Mutations in a minibinder designed against an ERCC4 domain-containing protein

The starting design, a helical minibinder of 66 residues, lay with its second and third helices against an ERCC4 domain-containing protein from Pseudomonadota. Structures and reported effects on binding all came from computation, not experiment.

Target sequence: MPAPELQIRVDTRERGKLIKRLEQLEGVILTFVELEVGDYILPGGIVVEHKSATDLILSVVDESLWENVKKLGDTYDKVVYIVEGDPYTARFHQKALDIHRAMAHMTIAKDVSILPSPDADNSAMLIYLMGLAALERATREPPAS

Starting design: NEEDERDERRYANWDYPALVELFKKVQEEARQTEDEAEKARLKRKQKVLRRLMKRKLEEYMEEQRQ

Here is the predicted structure of the unmutated complex.
Amino acid sequence: MPAPELQIRVDTRERGKLIKRLEQLEGVILTFVELEVGDYILPGGIVVEHKSATDLILSVVDESLWENVKKLGDTYDKVVYIVEGDPYTARFHQKALDIHRAMAHMTIAKDVSILPSPDADNSAMLIYLMGLAALERATREPPAS
Amino acid sequence: NEEDERDERRYANWDYPALVELFKKVQEEARQTEDEAEKARLKRKQKVLRRLMKRKLEEYMEEQRQ
């Protein structure tokens, strides 16, 4: 049986190991598009935002996180953040509470899914598997027509 | 510019929590300031502070990997 075709739209500014890894996965077709917001777009209106732990922490501190989350939610049906690295470094216990508050608000108030990842290879695998799950969901939940 | 370089030298040895506290104070000042030249100066200071905060975080993250 032929492998399922998974179309992923990728922001043109995305580069490096993650992209290379995605290109190697069976059935993956990448289309590079200049996106106003978001890094990867999966089937079913799902956007994936890829953030290093450092950039997540800084976005909480400078409050730019909330504008980005709002734009993502206004544009796409489902928002997923992949956080690469550990934002809960022991030396930031005060900042740990700030991160807890942000994560809780993103998840509950903004309905954002947040997934941890240790590195670019695992981030690519998460994107791939979410894409496959989105395709599977679409075939089992036919549209109202 | 020369002001950015002076700010970077001045705050280079501040620890991360102190940088965060100062960043937030400067950010609030920029929101409250009506003078465009002063607002622009404060925003440049924010940019320097954000760069220093990022550097400190990256150092901490690297130390934790060892």
């Amino acid at each position: 049986m032929p492998a399922p075709e998974l179309q992923i739209r990728v922001d043109t500014r995305e580069r490096g190991k993650l992209i290379k890894r995605l290109e190697q996965l069976e059935g993956v077709i990448l289309t590079f598009v200049e996106l106003e917001v978001g890094d990867y777009i999966l089937p079913g209106g799902i956007v994936v935002e890829h953030k290093s732990a450092t950039d997540l922490i800084l976005s909480v501190v400078d409050e730019s996180l909330w504008e980005n989350v709002k734009k993502l939610g206004d544009t796409y049906d489902k928002v997923v953040y992949i956080v690469e690295g550990d934002p809960y470094t022991a030396r930031f216990h005060q900042k740990a509470l700030d991160i807890h508050r942000a994560m809780a608000h993103m998840t509950i108030a903004k309905d954002v899914s947040i997934l941890p990842s240790p590195d670019a290879d695992n981030s690519a695998m998460l994107i791939y598997l979410m894409g496959l799950a989105a395709l599977e969901r679409a075939t089992r939940e036919p549209p109202a027509s | 510019n020369e002001e950015d370089e002076r700010d970077e030298r001045r705050y280079a040895n501040w620890d991360y929590p102190a940088l965060v506290e100062l960043f937030k104070k400067v950010q609030e000042e920029a929101r409250q300031t009506e003078d465009e030249a002063e607002k622009a100066r404060l925003k440049r200071k924010q940019k320097v502070l954000r760069r220093l905060m990022k550097r400190k975080l990256e150092e901490y993250m690297e130390e934790q990997r060892q």

Residues below are the binder's unless marked as the target's. From helix 3, Met53, Lys54, Leu57 and Arg50 gathered around target Leu58, while Tyr60 and Glu63 reached the loop carrying target Arg91. Helix 2 ran from Tyr16, against target Phe92, to Arg31, paired with target Glu63. Each mutant was made from the working design, the best obtained up to that point.

(1) Y16W and R50D replaced a tyrosine resting on target Phe92 and an arginine that touched target Leu58 and formed a salt bridge with target Asp62. The mutant was predicted to be a weaker binder than the working design. Trp16 lay on target Val61, and Asp50 sat close to target Asp62, suggesting that repulsion had replaced attraction.

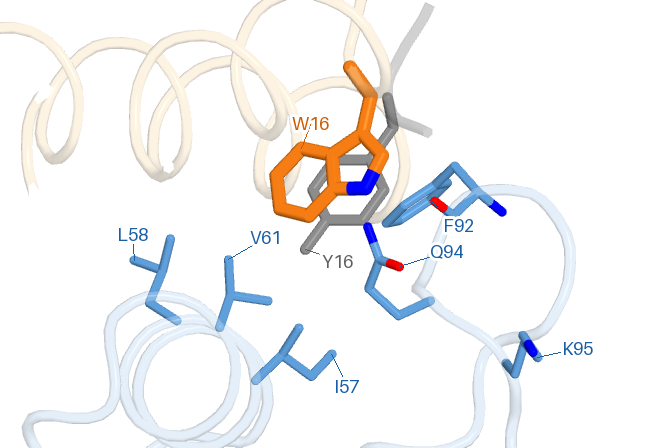
Y16W near target Val61 and Phe92, with the old side chain gray, the new one orange and target residues blue. These views use one predicted model apiece and draw its polar contacts as dashes; the text counts only contacts that most of the models share.

(2) Y16W and Y60W enlarged two tyrosines that both touched target Phe92, with Tyr60 also meeting target Arg91. The pair probably impaired binding, according to the model. Trp16 covered target Ile57, Val61 and Phe92, while Trp60 lay against target Thr89 and Arg91. The contacts offered no clear explanation.

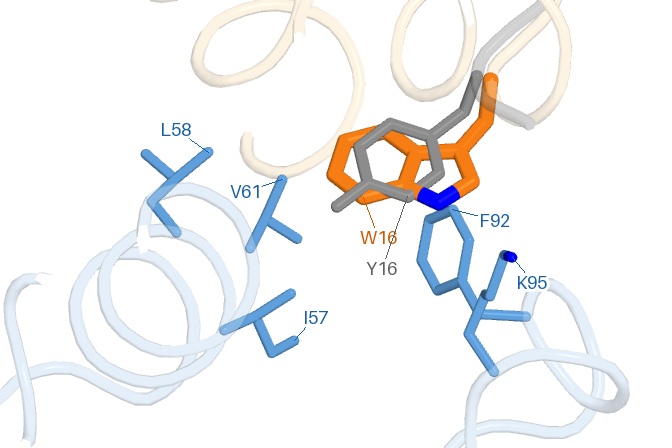
Y16W beside target Ile57, Val61 and Phe92.

(3) P17I, R50M and L57Q changed a proline without steady contact, the arginine paired with target Asp62, and a leucine nestled among target Thr54, Ile57 and Leu58. In this model, the binder appeared worse at binding. Ile17 reached target Phe92 and Gln57 hydrogen-bonded to the backbone of target Thr89 and Arg91, but these gains perhaps could not repay the lost salt bridge and hydrophobic packing.

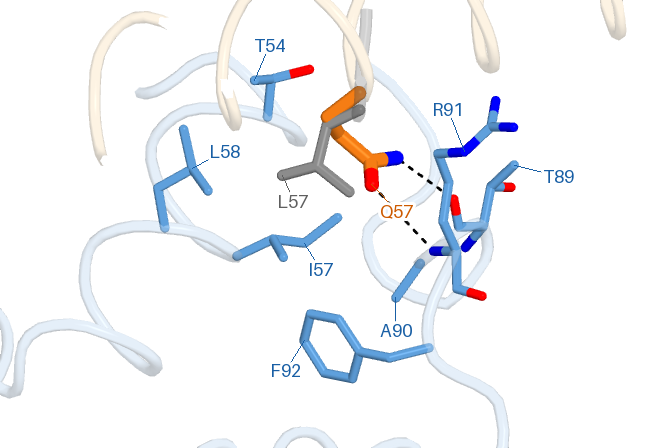
L57Q among target Thr54, Ile57, Leu58, Thr89 and Arg91.

(4) P17N and E58P replaced the same proline and a glutamate that only grazed target Thr54. Predicted affinity was lowered. Neither new residue made much contact, and both Tyr16 and Tyr60 left target Phe92. Proline lacks a backbone amide hydrogen and may have strained helix 3.

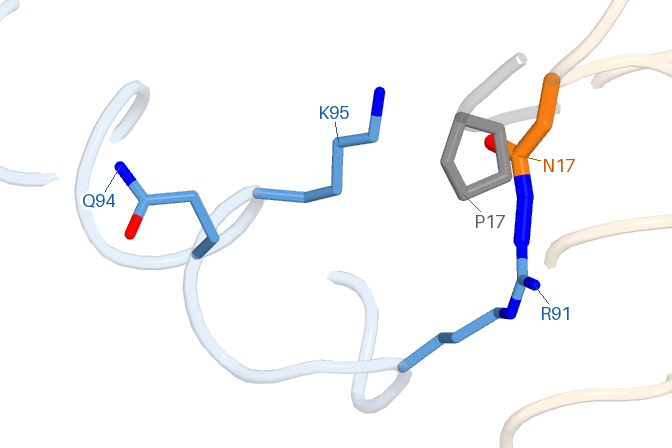
P17N near target Gln94 and Lys95.

(5) Q27N and R50N altered two partners of target Asp62: Gln27 had hydrogen-bonded to its backbone and Arg50 had paired with its charge. The mutant was expected to associate less readily than the working design. Asn50 offered target Asp62 a neutral hydrogen bond, and Asn27 merely brushed target Glu63. Shorter reach and lost charge were plausible causes.

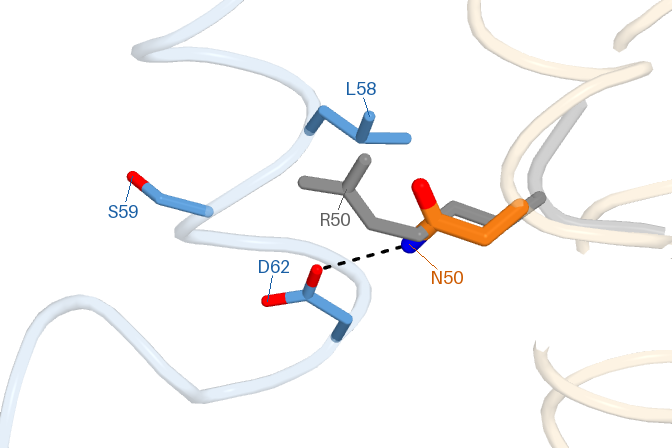
R50N beside target Leu58 and Asp62.

(6) L57P and E63Y replaced the leucine on target Thr54, Ile57 and Leu58 and the glutamate paired with target Arg91. The mutant was a far weaker binder in the prediction, and could not be placed reliably. A proline at this central position might have disturbed both helix and packing.

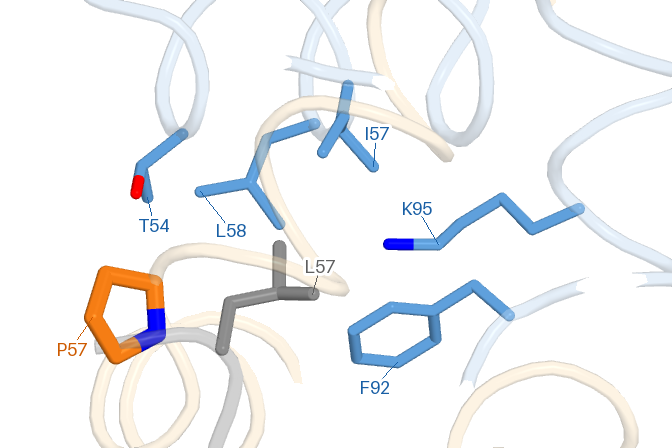
L57P, overlaid on the working design's pose, with target Thr54, Ile57 and Leu58.

(7) E58L and M61A changed two residues at the rim, both glancing off target Thr54, with Met61 also near target Thr89. The computation suggested little difference to binding. Leu58 remained peripheral, and Ala61 met target Phe92 as Tyr16 left it, possibly an even exchange.

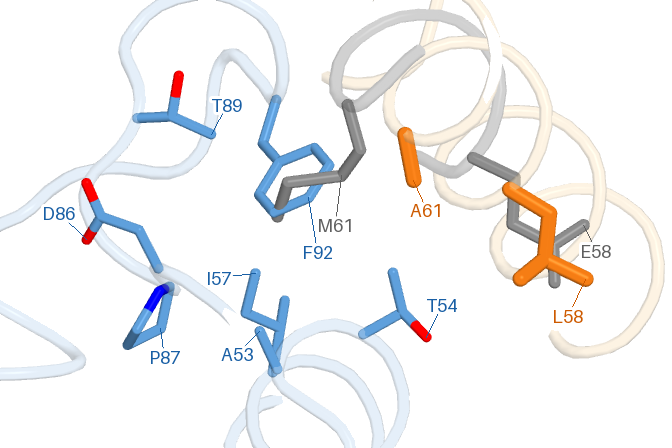
M61A and E58L near target Thr54, Thr89 and Phe92.

(8) Q27M, E58L and M61E changed those rim positions again, along with the glutamine bonded to the backbone of target Asp62. In this model, the binder appeared better at binding, and the mutant became the working design. Met27 lay across target Asp62 and Glu63, Leu58 settled on target Thr54, and Glu61 hydrogen-bonded to that threonine. Both tyrosines left target Phe92, and Tyr60 met target His93. Since E58L had also featured in mutant 7, the gain probably involved position 27 or 61.

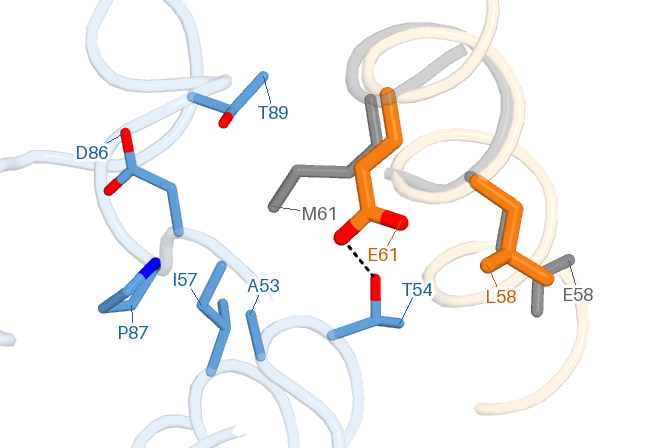
M61E and E58L beside target Ala53, Thr54 and Thr89.

(9) L57F and E61Q altered the leucine packed on target Thr54, Ile57 and Leu58 and the new hydrogen-bond partner of target Thr54. Computed affinity fell sharply, and no dependable pose emerged. The phenyl ring may have fitted poorly where leucine had sat, though the lost charge could also have mattered.

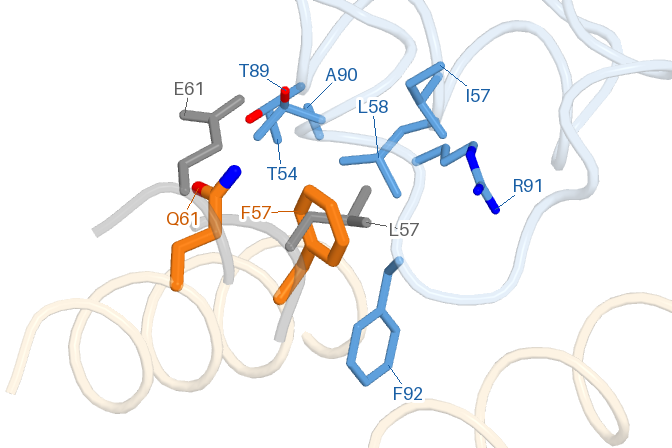
L57F and E61Q near target Thr54, Ile57 and Leu58.

(10) Y60N and Q64S shortened side chains on the target loop, where Tyr60 had touched target Ala90 and His93, and Gln64 target Thr89. The mutant was predicted to associate less readily. Asn60 scarcely reached target Arg91 and Ser64 had no lasting partner, so coverage of the loop had apparently been lost.

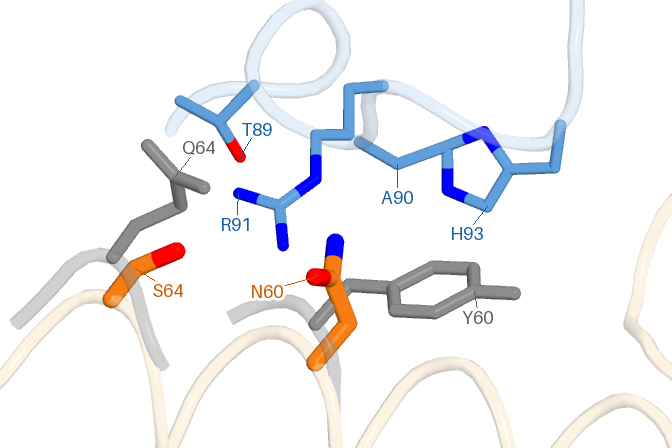
Y60N and Q64S facing target Thr89, Ala90, Arg91 and His93.

(11) D4S, L58E and E61R changed an aspartate away from the interface and two residues touching target Thr54. The mutant was modelled as a weaker binder. Arg61 preserved the hydrogen bond, but Glu58 made only slight contact. Reduced packing or the reversed charge at position 61 could have been responsible.

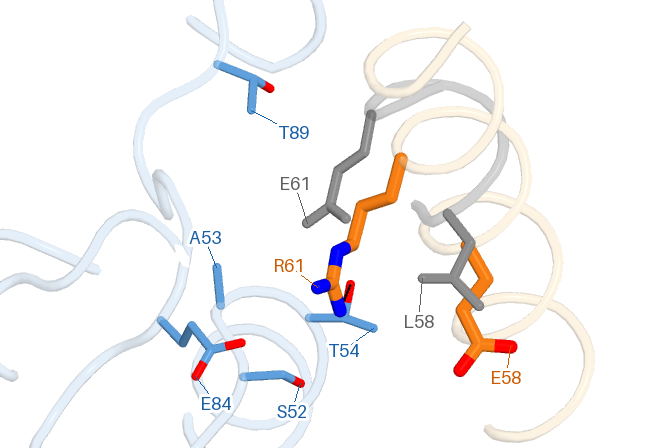
E61R and L58E near target Thr54 and Glu84.

(12) M27V and M53L replaced methionines lying, respectively, on target Asp62 and Glu63 and on target Leu58 and Val61. The predictions indicated that binding was probably much impaired, and left the pose uncertain. The shorter, branched side chains may have lacked methionine's reach and flexibility.

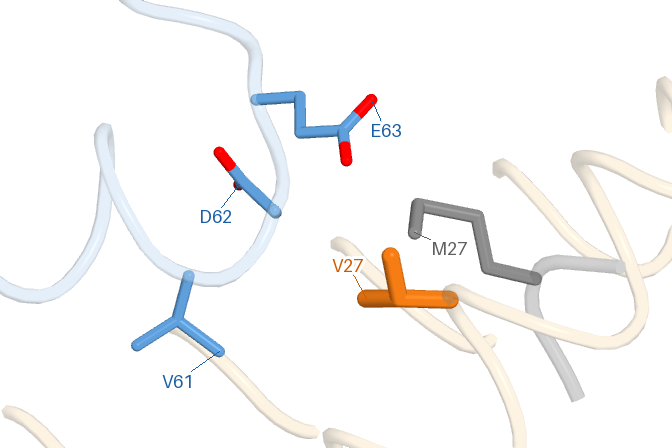
M27V beside target Val61, Asp62 and Glu63.

(13) E2G and E21D replaced two glutamates with no steady target contact. In this model, the pair appeared to leave the binder better at binding, and both were carried forward. Gly2 stayed clear of the target, whereas Asp21 formed a salt bridge with target Lys95. Lys24 also paired with target Asp98, and Val20 regained target Val61. Better charge matching along helix 2 was a likely contributor.

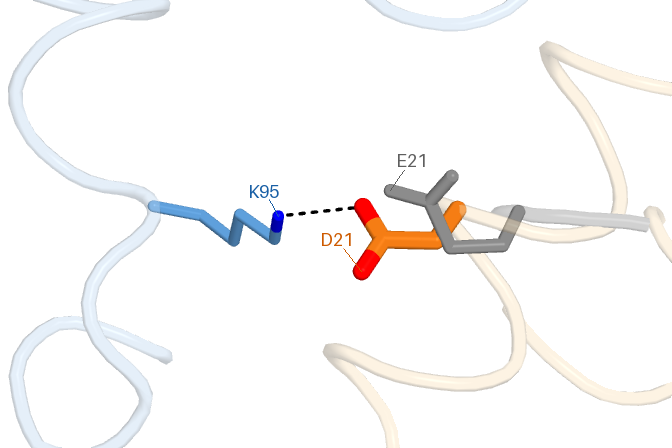
E21D beside target Lys95.

(14) K54L and Q64N replaced a lysine that touched target Thr54 and Leu58 and paired with target Asp55, and a glutamine that by then only skimmed the target loop. Predicted affinity was raised, and this became the working design. Leu54 kept the packing without the salt bridge, while Asn64 hydrogen-bonded to both backbone and side chain of target Thr89. Leu58 and Glu61 loosened from target Thr54. Either the more hydrophobic contact or the new bonds could have explained the gain.

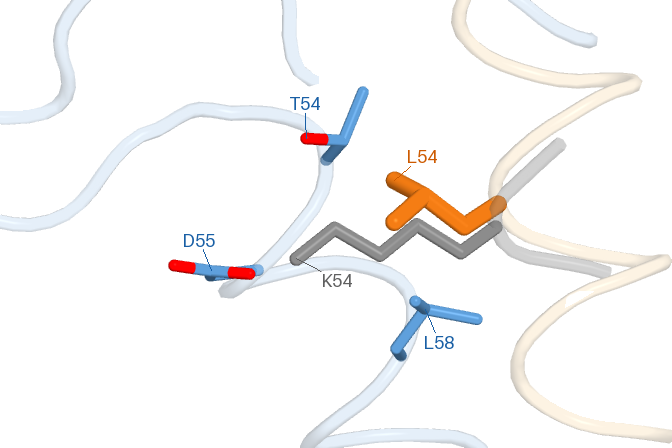
K54L beside target Thr54, Asp55 and Leu58.

(15) K24G and E63T removed the lysine paired with target Asp98 and a glutamate in slight contact with target His93. The mutant was expected to associate far less readily, and its placement was unreliable. Glycine could not supply the salt bridge and may also have destabilized helix 2.

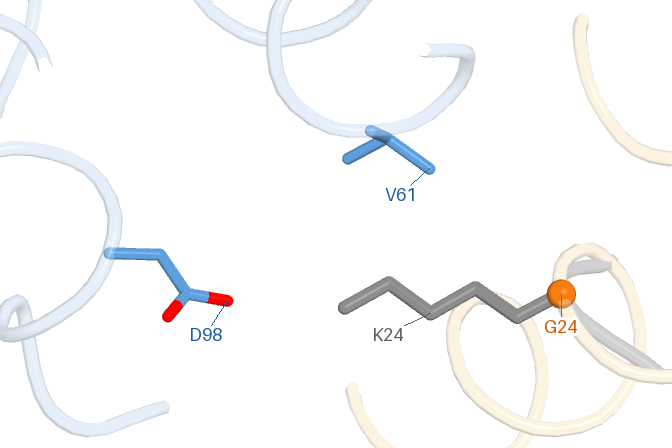
K24G, overlaid on the working design's pose, with target Val61 and Asp98.

(16) D4T, A12G and Y60D changed two helix 1 residues outside the interface and the tyrosine covering target Thr89, Ala90 and His93. The mutant was predicted to be a much weaker binder. Asp60 hydrogen-bonded to target Thr89 and paired with target Arg91, yet these polar links seemed a poor substitute for the ring. Gly12 might also have loosened the fold.

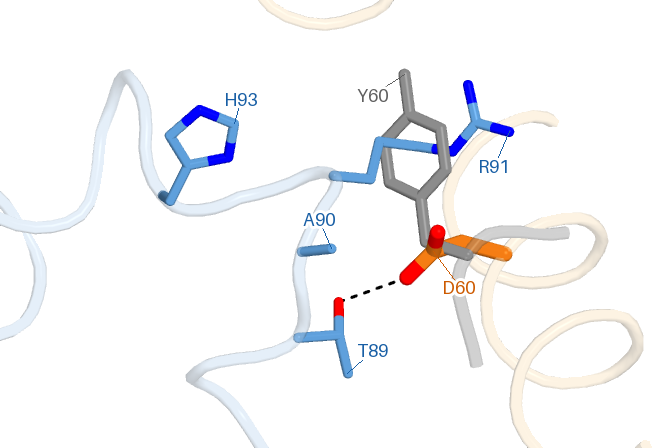
Y60D among target Thr89, Ala90, Arg91 and His93.

(17) F23Y and N64Y replaced the phenylalanine on target Val61 and Asp62 and the asparagine bonded to target Thr89. Together they probably impaired binding severely, the model indicated. Tyr23 kept the same neighbours, but Tyr64 rested on target Arg91 instead of bonding to the threonine. That loss was the more visible explanation, although the added hydroxyl at position 23 could have contributed.

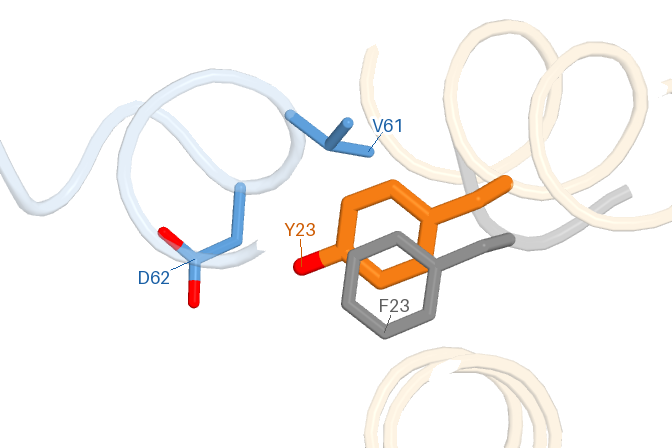
F23Y beside target Val61 and Asp62.

(18) R31K, L58Y and E61V changed the arginine paired with target Glu63, a leucine grazing target Thr54, and a glutamate now touching and hydrogen-bonded to target Thr89. In this model, the binder appeared far worse at binding. With no trustworthy pose, the cause remained unresolved.

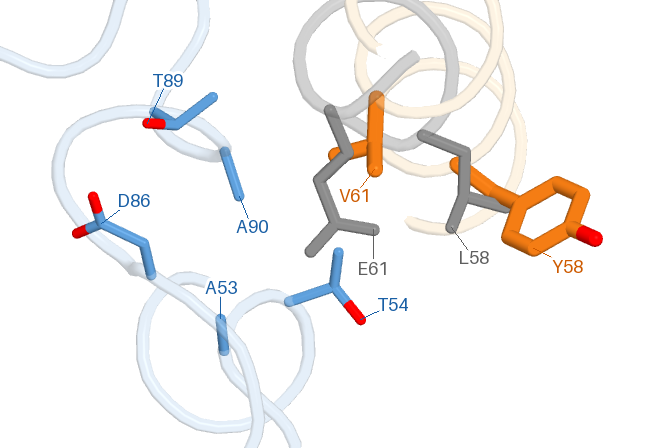
E61V and L58Y near target Thr54 and Thr89.

Mutant 14 was the best design overall, carrying E2G, E21D, Q27M, K54L, E58L, M61E and Q64N. Its predicted binding was far better than that of the starting design, and its interface was modelled with confidence, although the salt bridge from Asp21 did not persist.

Final design: NGEDERDERRYANWDYPALVDLFKKVMEEARQTEDEAEKARLKRKQKVLRRLMLRKLLEYEEENRQ

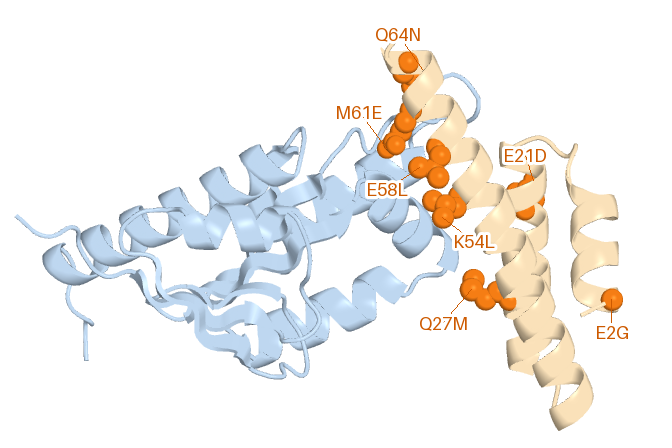
The final complex, with the target pale blue, the binder pale orange and side chains that differ from the start as orange spheres.

Because mutations always came in groups, preferences at single positions remained inferences. The predictions favored a hydrophobic centre over target Thr54, Ile57, Leu58 and Val61, supplied by Leu57, Leu54, Met53, Phe23 and Val20, with Met27 extending across target Asp62 and Glu63. Around it they favored positive side chains facing the target's acids: Arg50 for target Asp62, Arg31 for target Glu63 and Lys24 for target Asp98. A salt bridge to target Asp55 appeared dispensable. On the target loop from Thr89 to Gln94, they favored tyrosines at positions 16 and 60, with Glu61 and a short hydrogen-bonding amide, Asn64, at target Thr89. They disfavored mutants that replaced Leu57, removed the charge at position 50, exchanged either tyrosine for tryptophan, put a small polar residue at position 60, or introduced proline or glycine within the contacting helices.